# Editing a minibinder against a molybdopterin synthase sulfur carrier subunit

Target, the molybdopterin synthase sulfur carrier subunit from Thermoplasmata: MKVKLRFYSAHREIVGTREMEIEIEEKATIKDVMRKLIERYPGLRELENSTLYSLNHKYAKGDEELKDGDELAIFPPVEGG

Starting binder, 89 residues: MDYEKMTAKELAEALRKAALAYDLLDFVEAFDEIMRRIDRDKELRRALTVVANELLEELAKDPEAKKGNNPIVATYAMKAARYLLRRVQ

In silico complex, binder last:
């Protein structure tokens, strides 16, 4: 299934783009996606524990399962946290 | 929403509306565009002084701020408002 990722601030700087679309396994969670991103962009590892998420315009903790067509925003706390 | 095309006043109001709607994505989008312009746009800094102070007052007394996940969104928005006030002063 496909999800759209959006990156802000430090996350955008490390990944090098504002957005991308990725293919993920069924029942993958937001944190599963983040771990996959860290494999490709090792710089994200230092940000992992302070990262905030929005799933389809709503706050997400990170344990939520993703669905096809979801929009996931990935950003740091205000002032880099 | 195309935040890049908004005027300074429209953008500051968009931040306020997103915060009071507890729409985290719209808030972050508006905040990101604000941060791109804030140093170069005096009208935006003036509008943000008003809007950020209003947000701190409104979020503190809004009963909706205590429901569901809204406390988390309100906390983020209040931190952003305080940061903006420091930045524009």
């Amino acid at each position: 299934m496909k999800v759209k990722l959006r990156f802000y601030s430090a996350h955008r700087e490390i990944v090098g783009t504002r957005e991308m679309e990725i293919e993920i396994e069924e029942k993958a969670t937001i944190k599963d996606v983040m771990r996959k991103l860290i494999e490709r962009y090792p710089g994200l590892r230092e940000l992992e524990n302070s990262t905030l998420y929005s799933l389809n315009h709503k706050y997400a903790k990170g344990d939520e399962e993703l669905k096809d067509g979801d929009e996931l925003a990935i950003f740091p706390p205000v002032e880099g946290g | 929403m195309d935040y890049e095309k908004m005027t300074a006043k429209e953008l500051a109001e968009a931040l306020r509306k997103a915060a009071l709607a507890y729409d985290l994505l719209d808030f972050v989008e508006a905040f990101d565009e604000i941060m791109r312009r804030i140093d170069r746009d005096k009208e935006l800094r003036r509008a943000l002084t008003v809007v950020a102070n209003e947000l701190l007052e409104e979020l503190a007394k809004d009963p909706e701020a205590k429901k569901g996940n809204n406390p988390i969104v309100a906390t983020y928005a209040m931190k952003a408002a305080r940061y903006l006030l420091r930045r524009v002063q």

The site on the target centred on strand residues Tyr8, Leu52, Ser54 and Phe75. Around them lay loops bearing His57, Tyr59 and Pro76 to Val78, and a basic patch of Arg6, Arg12 and Arg18. The binder met this surface mainly through helices 2 and 4.

All structures and binding changes here were predicted by a computational model, and none was observed in an experiment. Edits were made to the binder, and each design was compared with its parent, the best design up to that point.

## Ala77His

Ala77, in binder helix 4, had no lasting contact with the target. With histidine there, the modelled interface held level, and the parent was kept. His77 did not engage the target either, which probably explains the indifference.

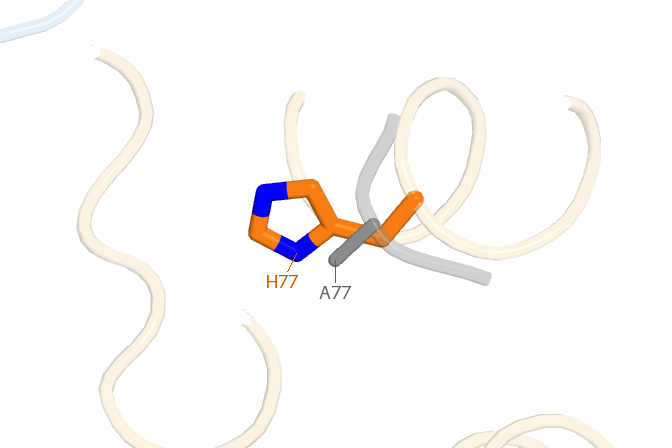
Ala77His, with no target residue near enough to draw; close-ups show the old side chain in gray, the new one in orange and target residues in blue. Each close-up shows one of several predicted models, with close polar atoms joined by dashes; the text follows the consensus of the predictions, so the two can differ.

## Tyr76Val

Tyr76, in helix 4, lay against the target's Leu52, Phe75, Pro77 and Val78. Valine came out behind in the prediction and was dropped. It only grazed Leu52 and Val78, and binder Asp23 also lost its hold on target His57. Valine is hydrophobic, but was probably too short to cover the patch that the aromatic ring had spanned.

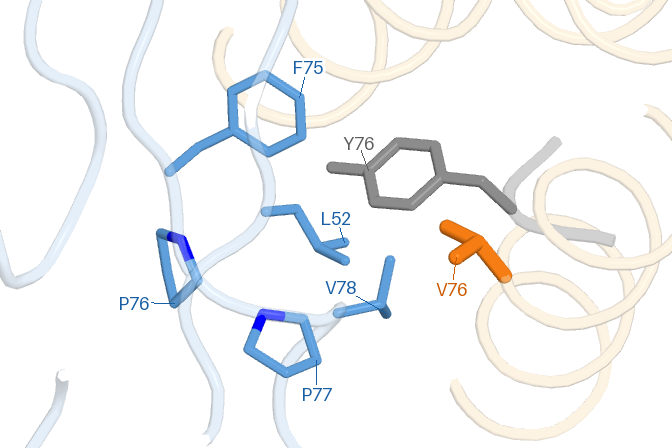
Tyr76Val with target Leu52, Phe75, Pro76, Pro77 and Val78.

## Arg86Asn

Arg86, late in helix 4, just brushed target Glu79. Asparagine was expected to make little difference, so the parent stayed. Its only contact was a faint one with target Gly81, suggesting that this position was peripheral.

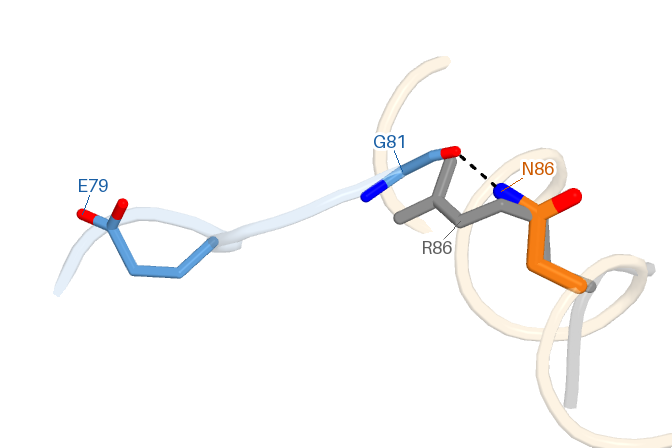
Arg86Asn with target Glu79 and Gly81.

## Val28Ile

Val28, in helix 2, rested against the target's Tyr8 and Phe75. The modelled interface improved with isoleucine, and this design became the parent. Ile28 touched the same rings, and its extra carbon likely filled the space beside them more snugly.

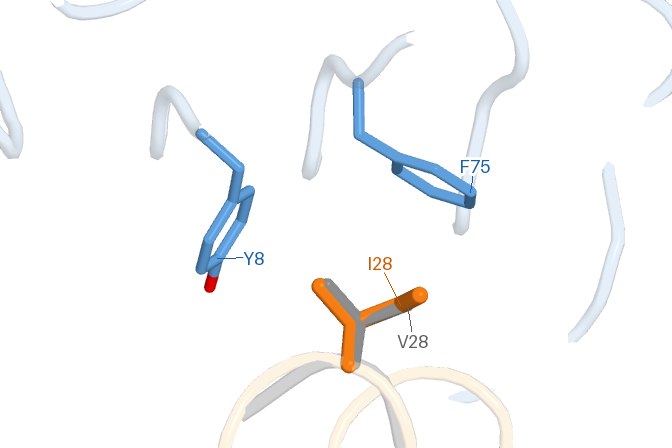
Val28Ile with target Tyr8 and Phe75.

## Tyr76Arg

Arginine replaced Tyr76, the ring covering target Leu52, Phe75, Pro77 and Val78. The design came out far behind in the prediction and was discarded. The binder could not be placed with confidence, so no new contacts could be read. Arginine has length, but its charge was probably a poor match for this nonpolar patch.

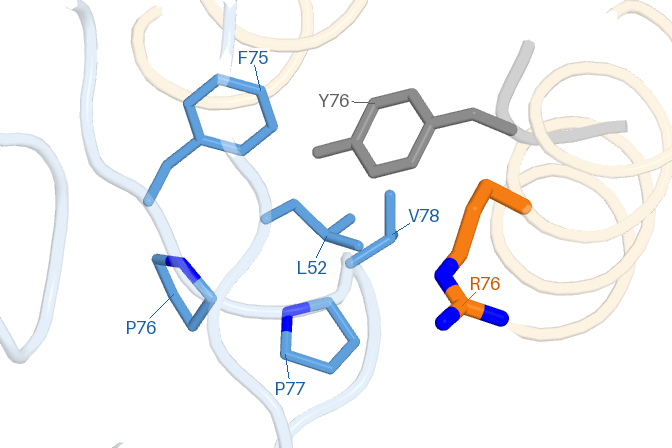
Tyr76Arg with target Leu52, Phe75, Pro76, Pro77 and Val78.

## Asp23Tyr and Glu29Asp

Asp23, in a binder loop, lay against target His57 and hydrogen-bonded to it. Glu29, in helix 2, formed a salt bridge with target Arg6 and both touched and hydrogen-bonded to Tyr8. Together the edits were expected to hurt, and neither was kept.

Tyr23 made only glancing contact with His57. The shorter Asp29 retained the salt bridge and hydrogen bond but no longer nestled against Tyr8. Either loss could have been responsible.

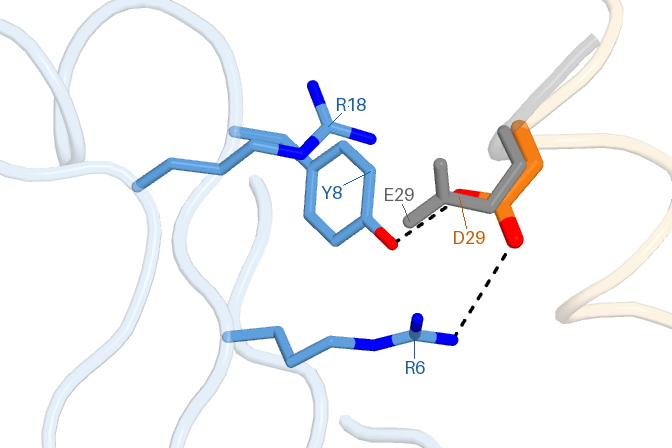
Glu29Asp with target Arg6, Tyr8 and Arg18.

## Arg36Met

Arg36, in helix 2, had no persistent partner on the target. The modelled interface deteriorated with methionine, and arginine was retained. Met36 merely skimmed target Arg18, and the contacts did not explain the decline.

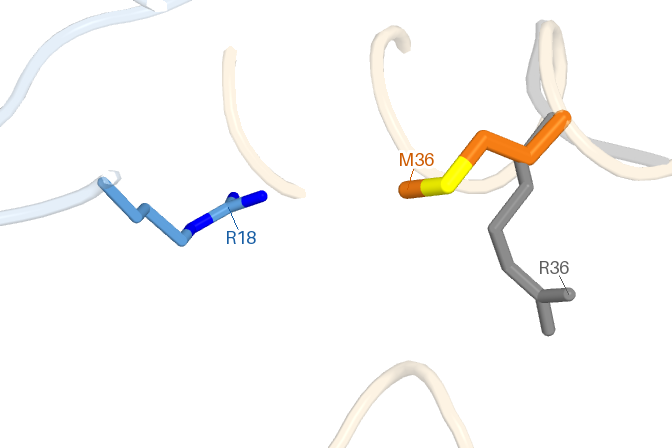
Arg36Met with target Arg18.

## Asn70Ser

Asn70, in helix 4, made no regular contact with the target. Serine came out behind in the prediction and was not adopted. It also stayed clear of the target, while binder Glu4 gained a salt bridge to target Arg18. Nothing in these contacts accounted for the result.

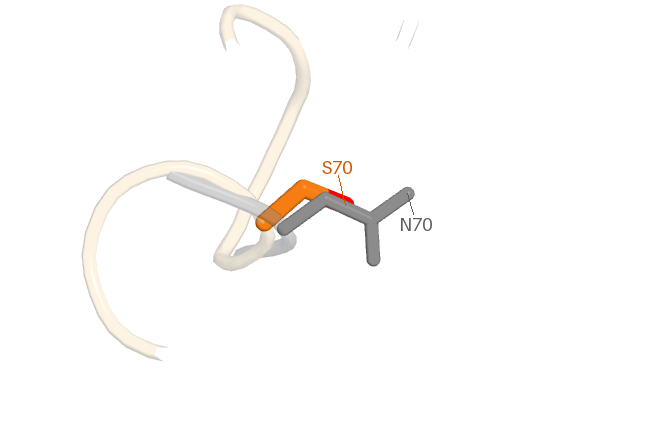
Asn70Ser, with no target residue close enough to draw.

## Asp26Tyr

Asp26, in helix 2, sat at the very edge of contact with target His57. Tyrosine was expected to help, and the edit was carried forward. Tyr26 settled against His57, probably because a broad aromatic ring offered the histidine more surface than a short carboxylate could.

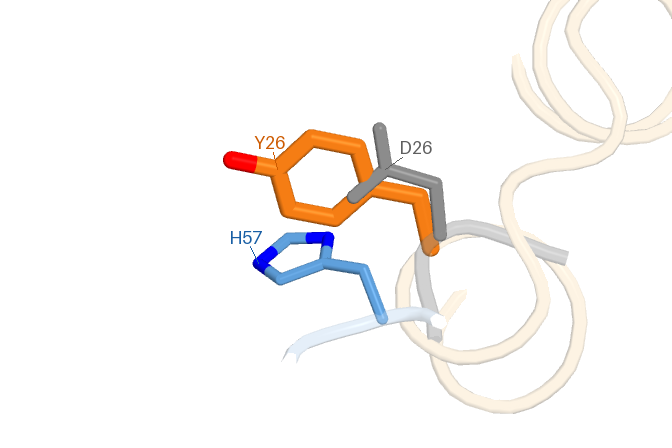
Asp26Tyr with target His57.

## Asn70Ser again

The same edit was made on the new parent, where Asn70 still lacked a target partner. The modelled interface again deteriorated, and asparagine stayed. Ser70 remained out of contact, although binder Asn69 and Tyr76 gained hydrogen bonds to the backbone of target Tyr59 and Pro76, respectively. The repeat hinted at a role for Asn70 within the binder's own structure.

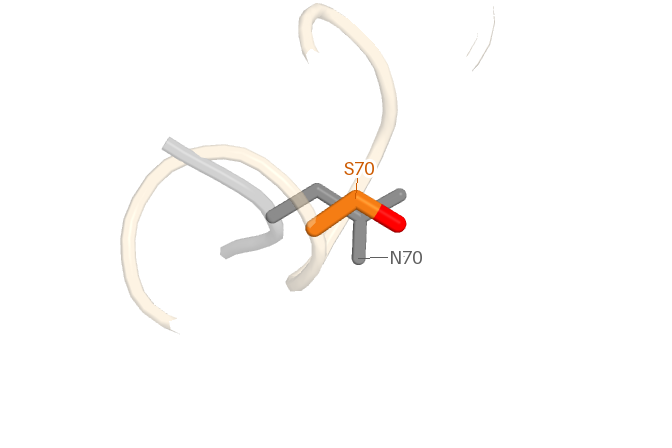
Asn70Ser on the new parent, again without a target residue in drawing range.

## Met1Ser and Pro71Ala

Neither Met1, at the binder's N-terminus, nor Pro71, in helix 4, had a stable contact with the target. The pair came out ahead in the prediction, and both edits entered the parent.

The new residues did not engage the target, but binder Asn69 and Tyr76 gained hydrogen bonds to the backbone of target Tyr59 and Pro76. Removing proline may have let helix 4 settle differently, though neither edit was tested alone. The same bonds had appeared with Asn70Ser, so they were no guarantee of a gain.

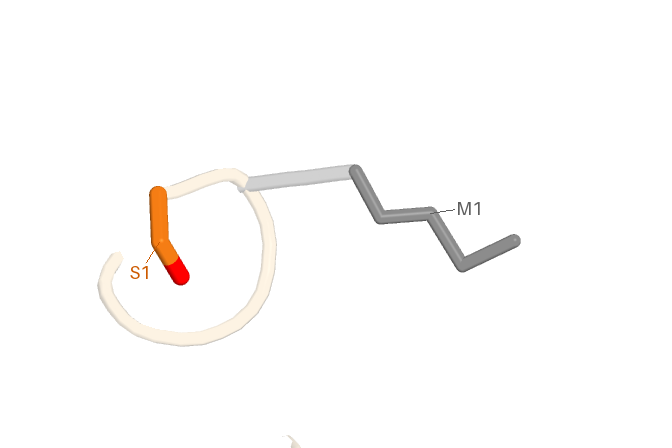
Met1Ser, with the old binder laid onto the new pose and no target residue near enough to draw.

## Leu24Tyr

Leu24, in helix 2, fitted against the target's Ser54, Tyr59 and Phe75, and its backbone hydrogen-bonded to that of His57. Tyrosine was expected to hurt and was rejected.

Tyr24 kept those contacts and also reached target Tyr53 and Lys58, but binder Asn69 shifted its packing from Tyr59 to Lys58. The larger ring may have disturbed a fit that suited leucine's shape.

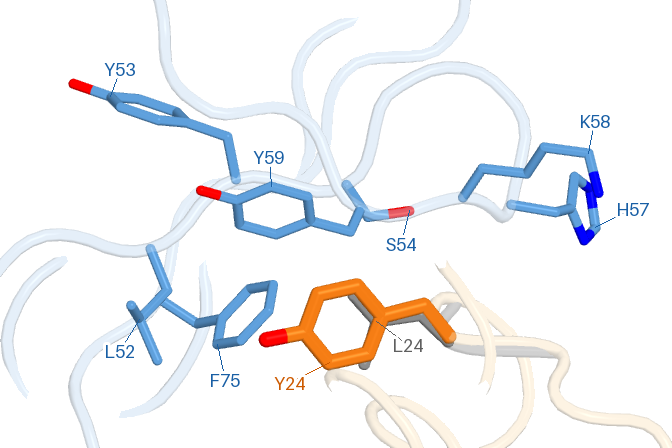
Leu24Tyr with target Leu52, Tyr53, Ser54, His57, Lys58, Tyr59 and Phe75.

## Asp32Gln

In this parent, Asp32 of helix 2 touched target Tyr8, hydrogen-bonded to the side chain and backbone of Ser9, and formed a salt bridge with Arg12. With glutamine the modelled interface deteriorated, so aspartate remained.

Gln32 kept only the Tyr8 contact, and binder Tyr76 lost its hydrogen bond to the target backbone. A short, negatively charged side chain seemed necessary to satisfy Ser9 and Arg12 together.

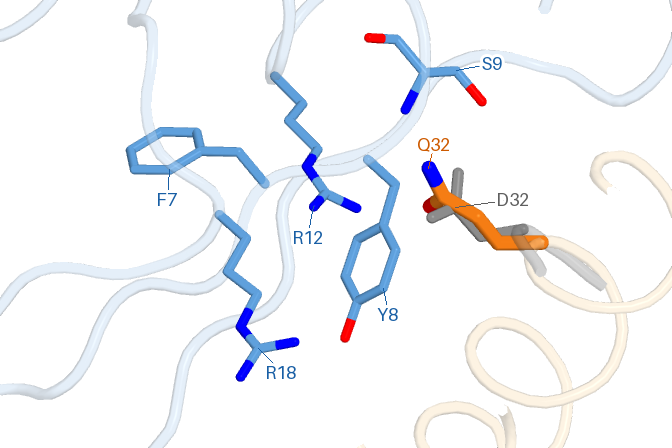
Asp32Gln with target Phe7, Tyr8, Ser9, Arg12 and Arg18.

## Leu24Ile and Glu29Lys

Leu24 contacted target Ser54, Tyr59 and Phe75 and shared a backbone hydrogen bond with His57. Glu29 by now engaged only target Tyr8, through packing and a hydrogen bond. This design fell far behind in the prediction and was set aside.

Ile24 picked up target Lys58 but lost Tyr59 and the backbone bond. Lys29 still touched Tyr8, but gave up the hydrogen bond and brought positive charge close to target Arg6. Altered shape and charge repulsion were both plausible causes, and their shares could not be separated.

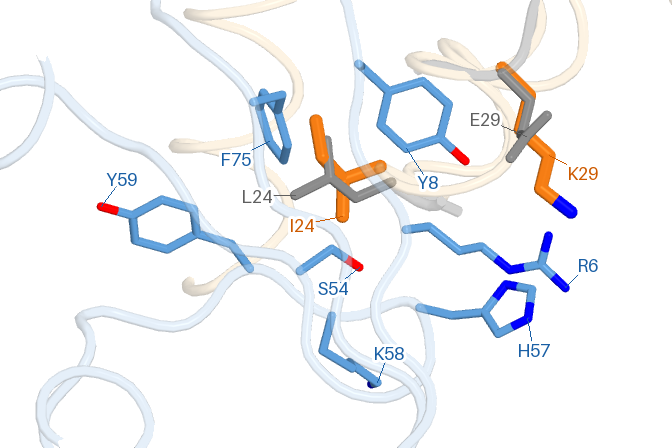
Leu24Ile and Glu29Lys with target Arg6, Tyr8, Ser54, His57, Lys58, Tyr59 and Phe75.

## Val73Ile and Tyr83Val

In helix 4, Val73 lightly touched target Tyr59, and Tyr83 leaned on target Val78. The pair came out about even in the prediction, leaving the parent in place. Each new residue reproduced its predecessor's contact, suggesting some tolerance at these positions. Elsewhere, binder Phe31 reached Val78 and Tyr76 lost its hydrogen bond.

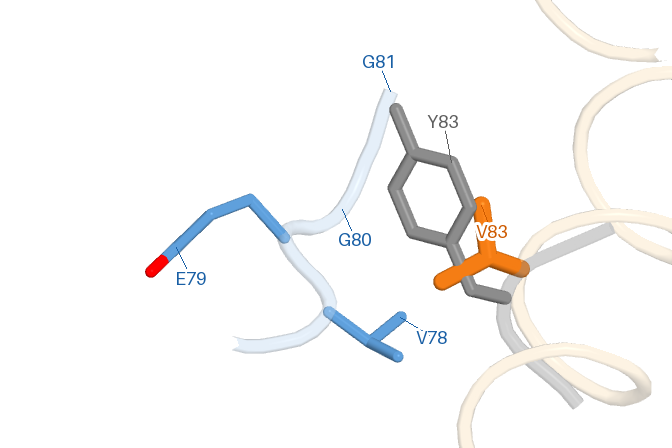
Tyr83Val with target Val78, Glu79, Gly80 and Gly81.

## Arg36Trp and Ala80Leu

Arg36 now sat near target Arg18, a like charge, while Ala80 in helix 4 scarcely reached target Val78. The combination was expected to hurt and was not carried forward.

Trp36 found no partner, and Leu80 pressed against Val78. However, binder Asp32 and Tyr76 lost their hydrogen bonds to the target backbone, and Tyr76 left Pro77. The added bulk may have nudged these residues out of place, but neither edit could be singled out.

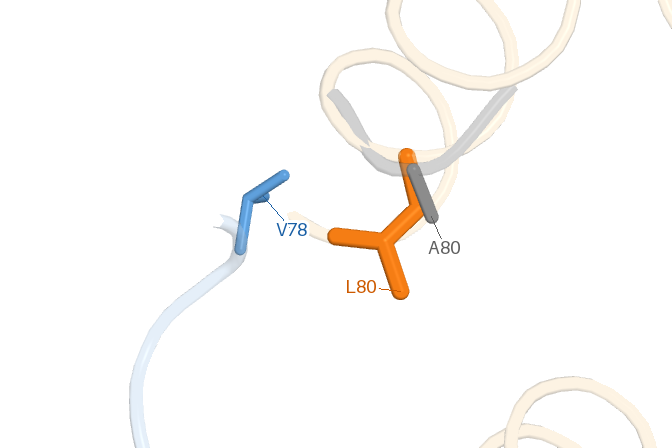
Ala80Leu with target Val78.

## Asp32Ile and Lys79Phe

Asp32 engaged the target's Tyr8, Ser9 and Arg12, and Lys79 in helix 4 lay along target Val78. The modelled interface deteriorated sharply, and both edits were dropped.

Ile32 retained only Tyr8, and Phe79 made no lasting contact. Binder Asn69 and Tyr76 also lost parts of their grip. As with glutamine, losing the carboxylate at position 32 probably contributed, though Phe79 may have added to the damage.

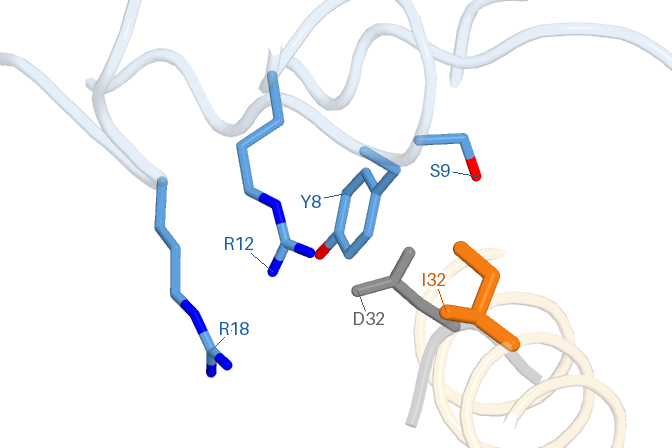
Asp32Ile with target Tyr8, Ser9, Arg12 and Arg18.

## Glu29Pro

Glu29 lay against target Tyr8 and hydrogen-bonded to it. Proline was expected to hurt badly, and the parent stood. Pro29 touched Tyr8 without the hydrogen bond, while binder Leu24 lost target Phe75 and Tyr26 lost target His57. Proline cannot donate a backbone hydrogen bond, so it likely distorted helix 2 and displaced its neighbours.

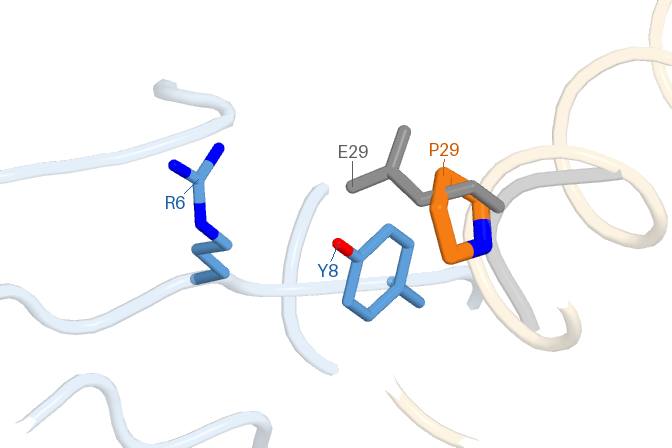
Glu29Pro with target Arg6 and Tyr8.

## Ile28Thr

Ile28 sat against the rings of target Tyr8 and Phe75. Threonine came out far behind in the prediction and was rejected. It touched both rings, but binder Asp32 and Tyr76 lost their hydrogen bonds to the target backbone. Read alongside valine, this suggested that the spot rewarded nonpolar bulk and poorly accommodated a small side chain with a hydroxyl.

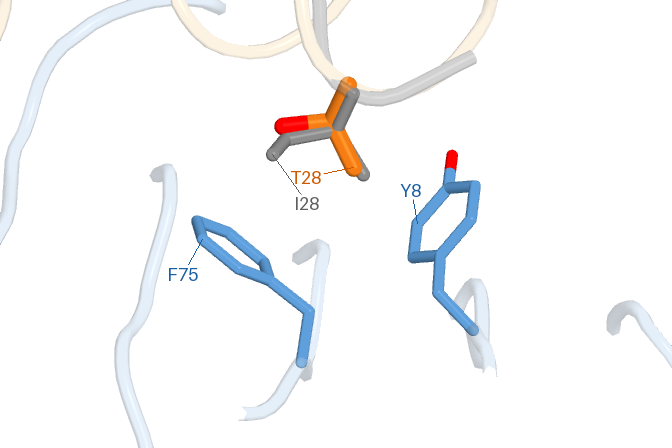
Ile28Thr with target Tyr8 and Phe75.

## The final design

The best design overall carried Met1Ser, Asp26Tyr, Val28Ile and Pro71Ala. It came out far ahead of the starting binder in the prediction, with a confidently modelled interface.

Final binder: SDYEKMTAKELAEALRKAALAYDLLYFIEAFDEIMRRIDRDKELRRALTVVANELLEELAKDPEAKKGNNAIVATYAMKAARYLLRRVQ

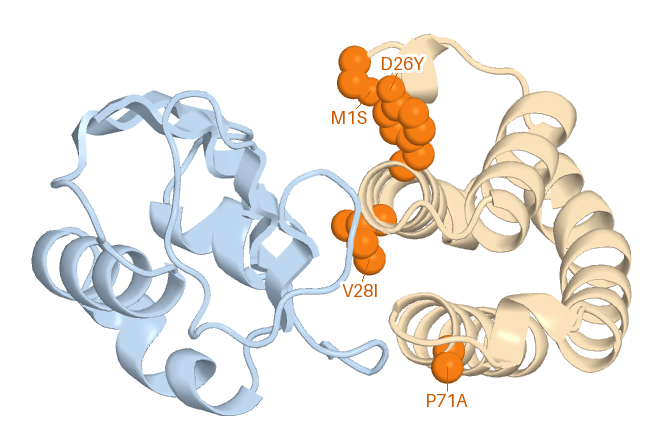
The whole final complex, with the target in pale blue, the binder in pale orange and the side chains that differ from the start as orange spheres.

## What this target wants from a binder

The predictions favored a well-fitted hydrophobic centre. That meant isoleucine at binder position 28 against target Tyr8 and Phe75, leucine at 24 beside Ser54, Tyr59 and Phe75, and tyrosine at 76 across the patch from Leu52 to Val78. A further tyrosine at 26 suited target His57.

Around this centre they favored a short acid at binder position 32 for target Ser9 and Arg12. Glu29 and Asp23 supplied hydrogen bonds to target Tyr8 and His57, although the evidence for their side chains came mostly from paired edits. The models also preferred keeping Arg36 and Asn70, and taking Ser1 with Ala71, for reasons the contacts left unclear. Binder positions 73, 77, 83 and 86 appeared to tolerate the substitutions tried.

The predictions argued against a small or charged residue at binder position 76, a small polar one at 28, extra bulk at 24, loss of the acid at 32 and proline at 29. Positive charge facing target Arg6 was also suspect. Touching more of the target was not enough in itself, since predicted gains seemed to depend on preserving the fit of the neighbouring residues.